Scientist: The target is a bacterial methylated-DNA--protein-cysteine methyltransferase: MEKIFFYHSPIGTLVLGEEEGFLIRLSFQEAIKTPYIIEKTPLLEQAEEQLEEYFQGQRTTFSLPLKLKGTEFQKKVWQALQEIPFGTTASYGEVARRIGNPKAARAVGMANNKNSIAIIIPCHRVIGSNGKLVGYGGGLEKKVFLLEHEVKNQK

The starting design is a 78-residue minibinder: SSISELKLLYTIDSARIKIEIAKLIFRTIRRELRMQLRGEGDATEQDIINAIEYLAEIRRYIRKLKRALKELKAEAGQ

Predicted starting complex, target first:
């Protein structure tokens, strides 16, 4: 049974979810269609503390047990995302080359969009090479906020 | 005066951060474009054209921000 907790952040209410001692969810507030219990577990308290440190500019990396749910390709992508340093960016193509599949940039973008553990798996640090992604509203505004936060606090 | 000065310094800092972000994105896109031109990816011809146009837009944006920042710094140094 997934256990969830709601965290108030500078970019809105975040849903933290864990299952069997592993973090499986960090998402913006949305309807959860699977069974869950609202409970601030020790792991979710730890996640909240690290997120507070991150948003205060005091933390650049996360140390939490994660469980990635997806295809083997998706897991490779999400693992490679975690190697992108705080305050830097990588292209979808660069990630594709890093996982050994240089022709898979579009598939990397699809996997990036399915990331269930935002911020901690830093999908905001990956950008496309076409001109539409930086000036695009909605989810891009959250990406811009997170990148500005990281650059401001890089030193 | 004191409050106005703090607001001006905050605006200068914000512009500086925006310039840094734009440079970061510019370098990342340019690096990717170089790899695509070497055949190290799946970009179409239109993707490459769009990337080139986008780099030009980012460069113009950086120039605009740098001009604004210079004017703000001159105002603060007065």
């Amino acid at each position: 049974m997934e256990k969830i907790f709601f965290y108030h952040s500078p970019i809105g209410t975040l849903v933290l979810g864990e299952e069997e001692g592993f973090l499986i969810r960090l998402s913006f507030q949305e309807a959860i269609k699977t069974p869950y219990i609202i409970e601030k577990t020790p792991l979710l308290e730890q996640a909240e503390e690290q997120l507070e440190e991150y948003f205060q500019g005091q933390r650049t990396t996360f140390s939490l047990p994660l469980k990635l749910k997806g295809t083997e390709f998706q897991k490779k992508v999400w693992q490679a995302l975690q190697e992108i340093p705080f305050g830097t960016t990588a292209s979808y193509g660069e990630v594709a080359r890093r996982i050994g599949n240089p022709k898979a940039a579009r598939a990397v973008g699809m996997a990036n969009n399915k990331n269930s553990i935002a911020i901690i798996i830093p999908c905001h640090r990956v950008i496309g090479s076409n001109g539409k992604l930086v000036g695009y509203g909605g989810g891009l505004e959250k990406k811009v906020f997170l990148l500005e936060h990281e650059v401001k606090n890089q030193k | 005066s004191s409050i106005s000065e703090l607001k001006l310094l905050y605006t200068i800092d914000s512009a500086r951060i925006k310039i840094e972000i734009a440079k970061l994105i510019f370098r990342t896109i340019r690096r990717e474009l170089r790899m695509q031109l070497r055949g190290e990816g799946d970009a179409t011809e239109q993707d490459i054209i769009n990337a080139i146009e986008y780099l030009a837009e980012i460069r113009r944006y950086i120039r605009k921000l740098k001009r604004a920042l210079k004017e703000l710094k001159a105002e603060a140094g007065q």

How does it sit?

Colleague: All structures and binding effects here are computed predictions, not laboratory measurements. The binder's second helix lays I21 against target L147, E148 and V151, and I25, T28 and I29 against target loop residue I127. Further along, its E32 hydrogen-bonds to target S91. From the third helix, D47 pairs with target R106.

Scientist: For the first step, is N50D enhancing, neutral or detrimental to affinity?

Colleague: Enhancing, by prediction, so it becomes the working design. On the third helix, asparagine only grazes target N130, whereas aspartate rests against target K132, perhaps drawn by its positive charge. The binder also shifts, and its S14 gains a hydrogen bond to target E148, so the benefit may not be local.

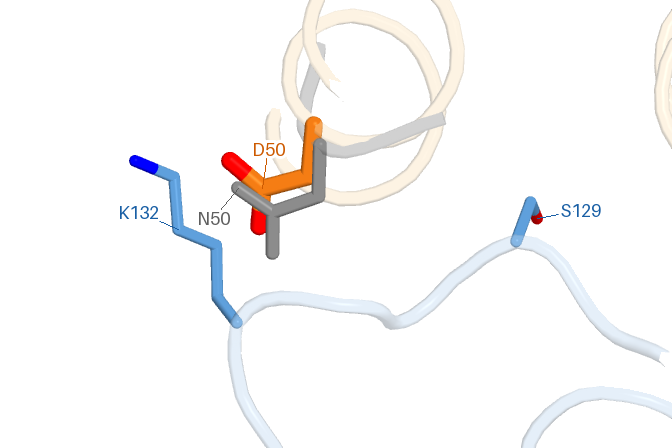
N50D near target S129 and K132, with the old binder laid onto the new pose, the old side chain gray, the new orange and target residues blue. These views use one predicted model apiece and draw its polar contacts as dashes; a bond that most other predictions lack is treated as absent in the text.

Scientist: Should I expect I17R to boost binding?

Colleague: No, expect about the same, so I17 stays. Either side chain on the second helix lies against target E148 and K152. Arginine adds a salt bridge to the glutamate but brings positive charge near the lysine, and these effects may cancel.

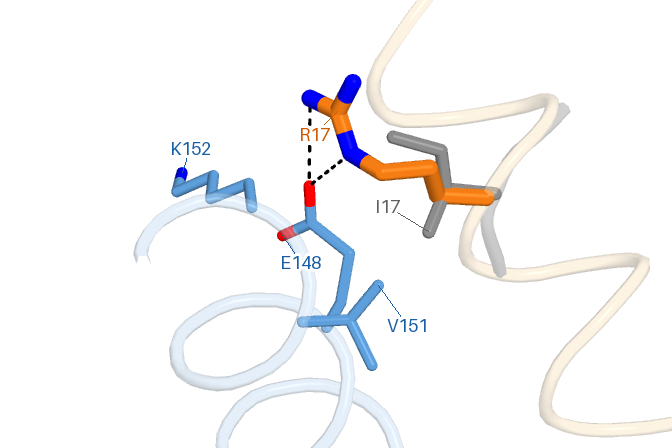
I17R with target E148, V151 and K152.

Scientist: Does M35D outperform the working design?

Colleague: No, they are predicted to perform alike, and the mutation is dropped. This second-helix methionine only brushes target R97, and aspartate finds no lasting partner, so little seems at stake.

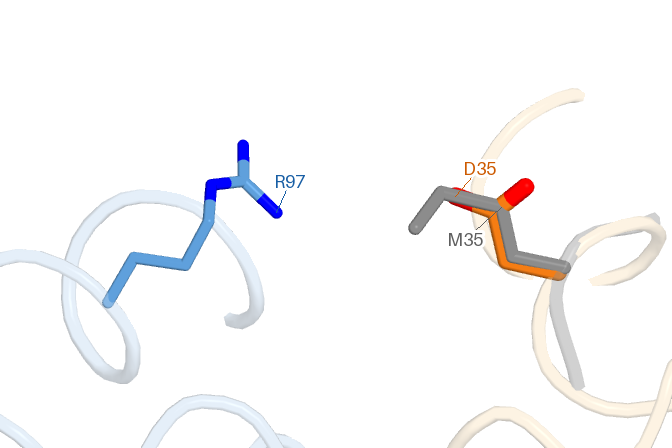
M35D with target R97.

Scientist: What does S14M do to binding?

Colleague: Predicted binding becomes weaker, so serine stays. Methionine cannot replace its hydrogen bond from the second helix to target E148. The binder shifts, and its K18 and I21 lose contact with target V144, which may add to the cost.

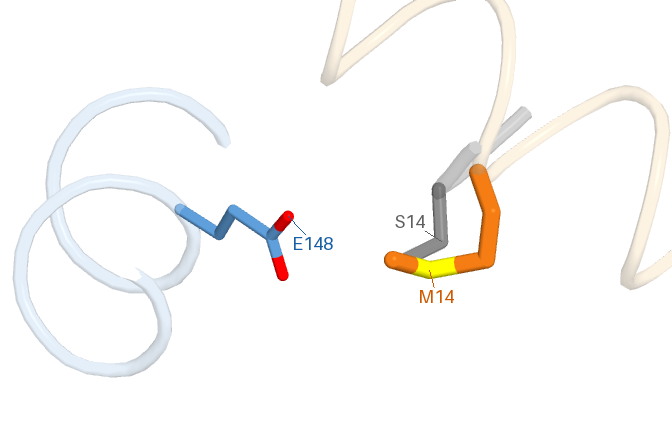
S14M with target E148.

Scientist: Is binding lost with I21L, I25E and Y54H together?

Colleague: Yes, predicted binding declines sharply, and none is kept. Binder L21 retains target L147 and E148 but loses V144, while H54 trades target S129 and G131 for V134. Binder E25 forms a salt bridge with target K143, yet puts a charge against the hydrophobic I127. That could be costly, though no mutation is tested alone.

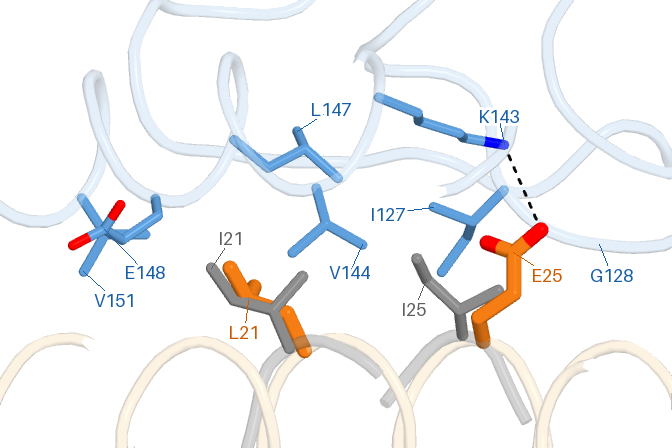
I21L and I25E with target I127, K143, V144, L147 and E148.

Scientist: Which way does binding move with I29T, G41M and D50N?

Colleague: Upward in the prediction, and this becomes the working design. Binder T29 gives up isoleucine's contact with target I127 and hydrogen-bonds to the backbone of G128; a small hydroxyl-bearing side chain plausibly suits that loop. Binder E32 gains bonds to the backbone of target Y92 and S129. The binder's loop residue M41 only skims the target, and N50 still touches target K132. Credit cannot be divided, but this better design does without the earlier aspartate.

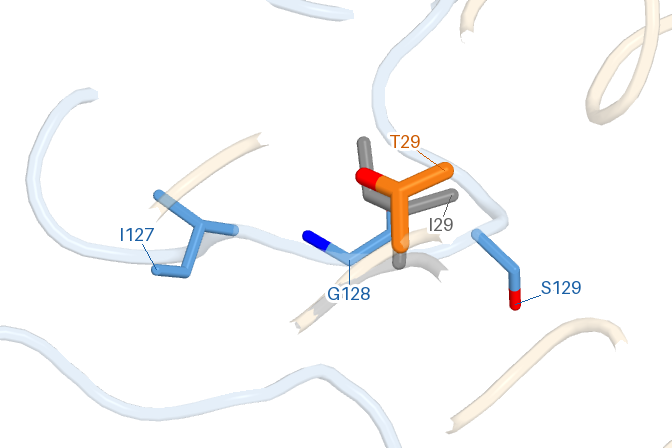
I29T with target I127, G128 and S129.

Scientist: How would you classify the effect of E53H on affinity?

Colleague: Neutral as modelled, and it isn't kept. Neither side chain at this third-helix position holds on to the target, which may be why.

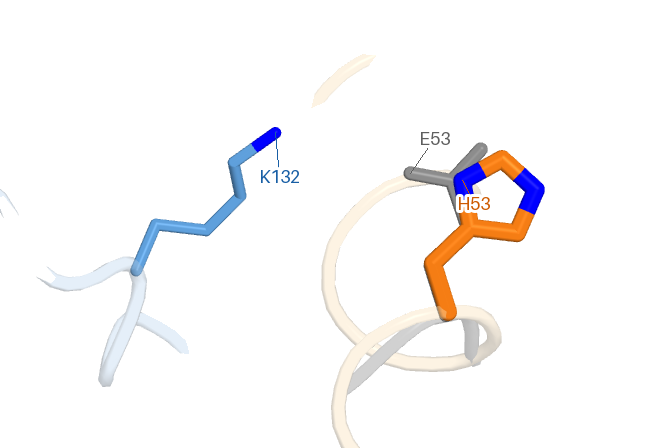
E53H with target K132.

Scientist: Should I expect a boost from Y10W, T29S and E32H?

Colleague: No, expect a large decline, so the working design stands. In a binder loop, W10 loses tyrosine's hydrogen bond to target K152, while S29 loses the bond to target G128. Histidine at binder position 32 still bonds to the backbone of target S129, but no longer to S91, Y92 or G93. A carboxylate can accept several hydrogen bonds at once, which histidine probably cannot match, though any of these losses may matter.

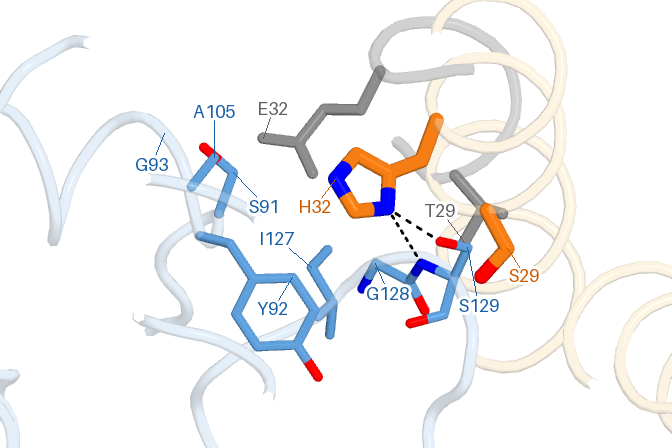
E32H and T29S with target S91, Y92, G93, G128 and S129.

Scientist: Does the variant with T29E, E32H and Q36Y outperform the working design?

Colleague: No, it is predicted to underperform by a wide margin and is set aside. Binder E29 and H32 bond to the backbone of target S129 and G128 respectively, but E32's network is gone, as is binder Q36's bond to target S129. Sharing E32H with the previous step makes that mutation a suspect, without isolating it.

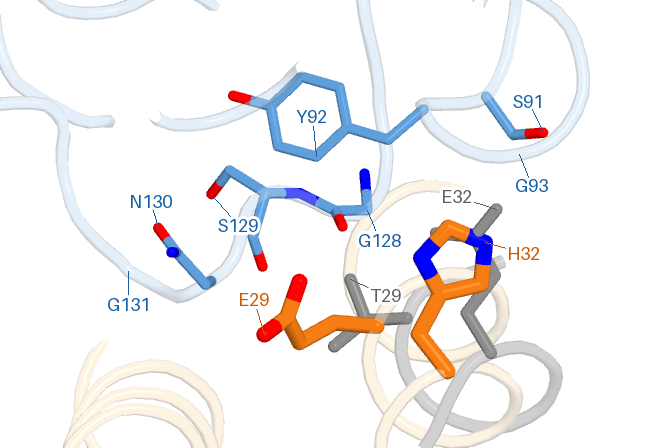
E32H and T29E with target S91, Y92, G93, G128 and S129.

Scientist: What consequence do I21H, M41W and E57L have?

Colleague: Predicted binding becomes far weaker, and none carries forward. The variant cannot be placed reliably, so there are no new contacts to interpret. One guess is that polar histidine poorly replaces binder I21 against target V144 and L147; binder M41 and E57 have only glancing contacts beforehand.

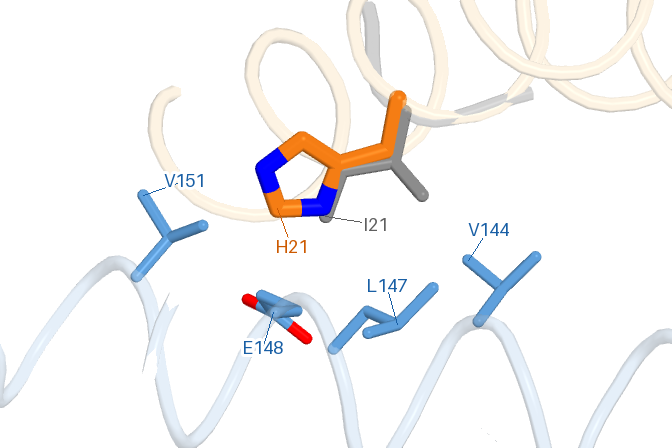
I21H, with the variant laid onto the earlier design's pose, near target V144, L147, E148 and V151.

Scientist: Is binding lost with K18A?

Colleague: No, a gain is predicted, and this becomes the working design. On the second helix, alanine still touches target E148 but gives up lysine's salt bridge to it and the contact with target V144. Binder S14 also loses its bond to E148. Meanwhile binder S1 bonds to target E141, and L9 meets target F145. The smaller side chain may let the binder's N-terminal end settle against that helix.

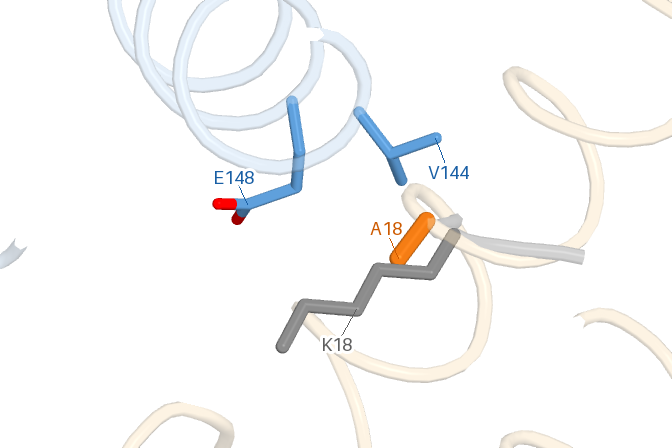
K18A with target V144 and E148.

Scientist: In which direction does D47Q take binding?

Colleague: Neither, by prediction, so aspartate stays. Glutamine still leans on target R106 without the salt bridge, suggesting that this charge pair adds little.

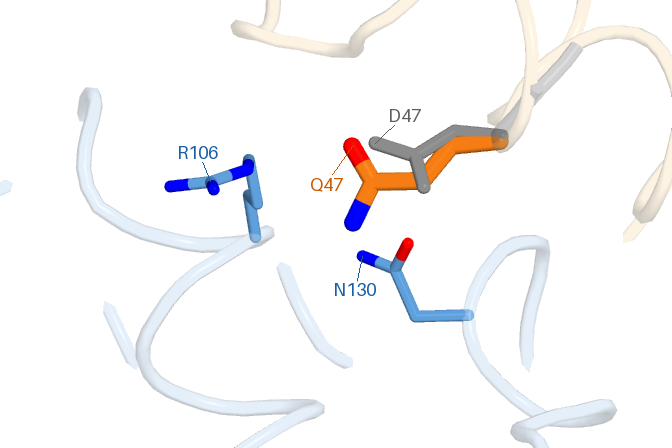
D47Q with target R106 and N130.

Scientist: Is L9K enhancing, neutral or detrimental?

Colleague: Neutral as computed, and it is left out. Both side chains reach target F145 from the first helix, with lysine's hydrocarbon stem perhaps standing in for leucine.

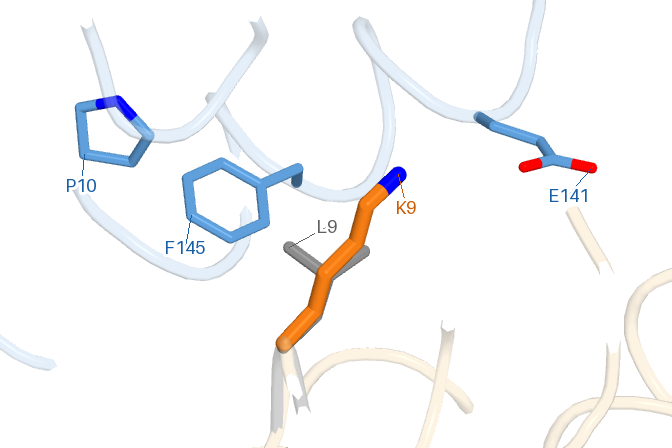
L9K with target P10, E141 and F145.

Scientist: Is Y61H likely to boost binding?

Colleague: No, expect no real change; tyrosine stays. Either ring on the third helix covers target L140, E141 and V144, so the smaller one seems sufficient.

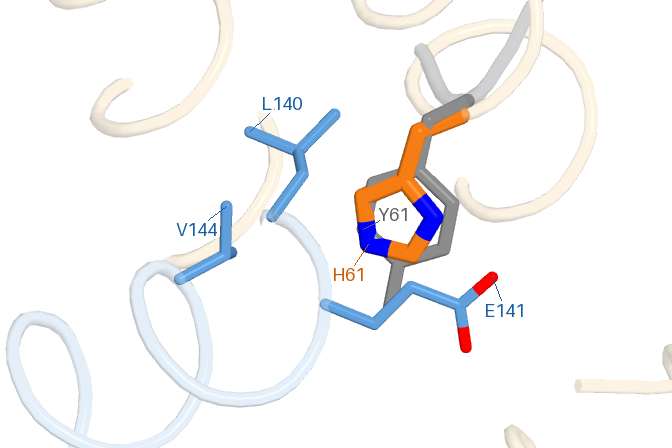
Y61H with target L140, E141 and V144.

Scientist: Does I58T outperform the working design?

Colleague: No, their modelled binding is alike, and isoleucine remains. Threonine loosens this third-helix contact with target L140, perhaps harmlessly because other binder residues also cover that leucine.

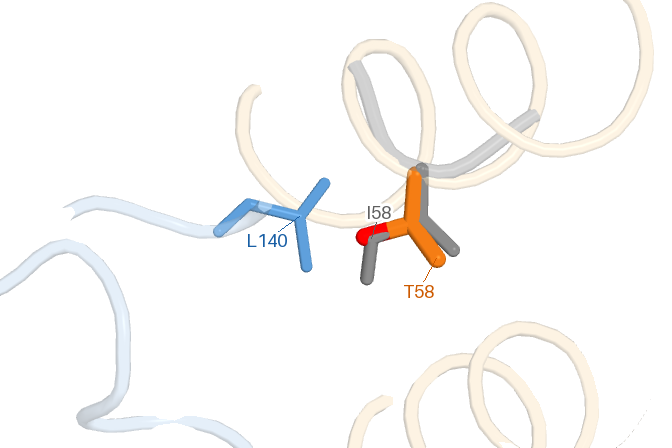
I58T with target L140.

Scientist: What does L33M mean for binding?

Colleague: Predicted binding is essentially unchanged, so it isn't adopted. Both residues only graze target S129 from the second helix, apparently leaving little to gain or lose.

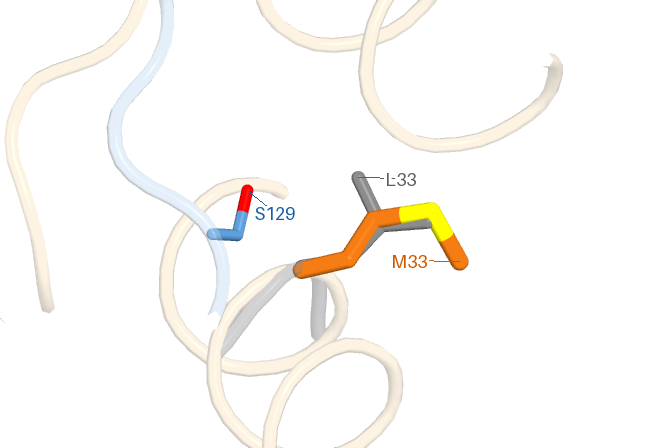
L33M with target S129.

Scientist: Is any binding lost with L24M?

Colleague: No, it is predicted to be preserved, and leucine stays. Both hydrophobic side chains rest on target I127 from the second helix and seem interchangeable.

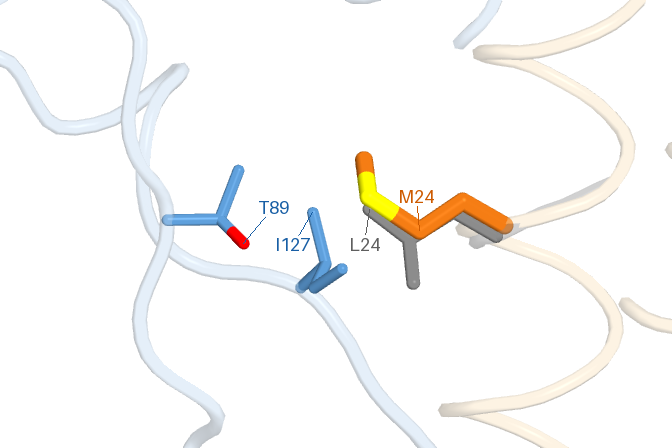
L24M with target T89 and I127.

Scientist: Which design comes out best overall?

Colleague: The one carrying K18A, I29T and G41M, with position 50 back to asparagine. It is predicted to bind far better than the start: SSISELKLLYTIDSARIAIEIAKLIFRTTRRELRMQLRGEMDATEQDIINAIEYLAEIRRYIRKLKRALKELKAEAGQ

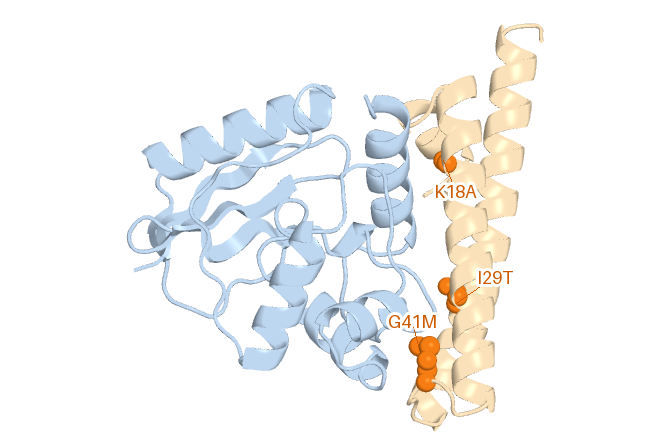
The final complex, with the target pale blue, the binder pale orange and side chains that differ from the start as orange spheres.

Scientist: What does this target want from a binder?

Colleague: The predictions favor a hydrophobic patch beside a hydrogen-bonded anchor. For the patch, they favor isoleucine at binder positions 21 and 25, against target I127, L140, V144 and L147. For the anchor, they favor glutamate at 32, bonding to target S91 and nearby backbone, flanked by T29 and Q36 at target G128 and S129. These preferences are inferred from combined mutations. Single mutations support alanine over lysine at binder position 18 and serine over methionine at 14, while positions 9, 24, 47, 58 and 61 touch the target but tolerate the substitutions tried.

The predictions argue against histidine at 32 and polar or charged residues at 21 and 25. They also give little reason to chase salt bridges: adding one at binder position 17 or removing one at 47 leaves modelled binding about the same.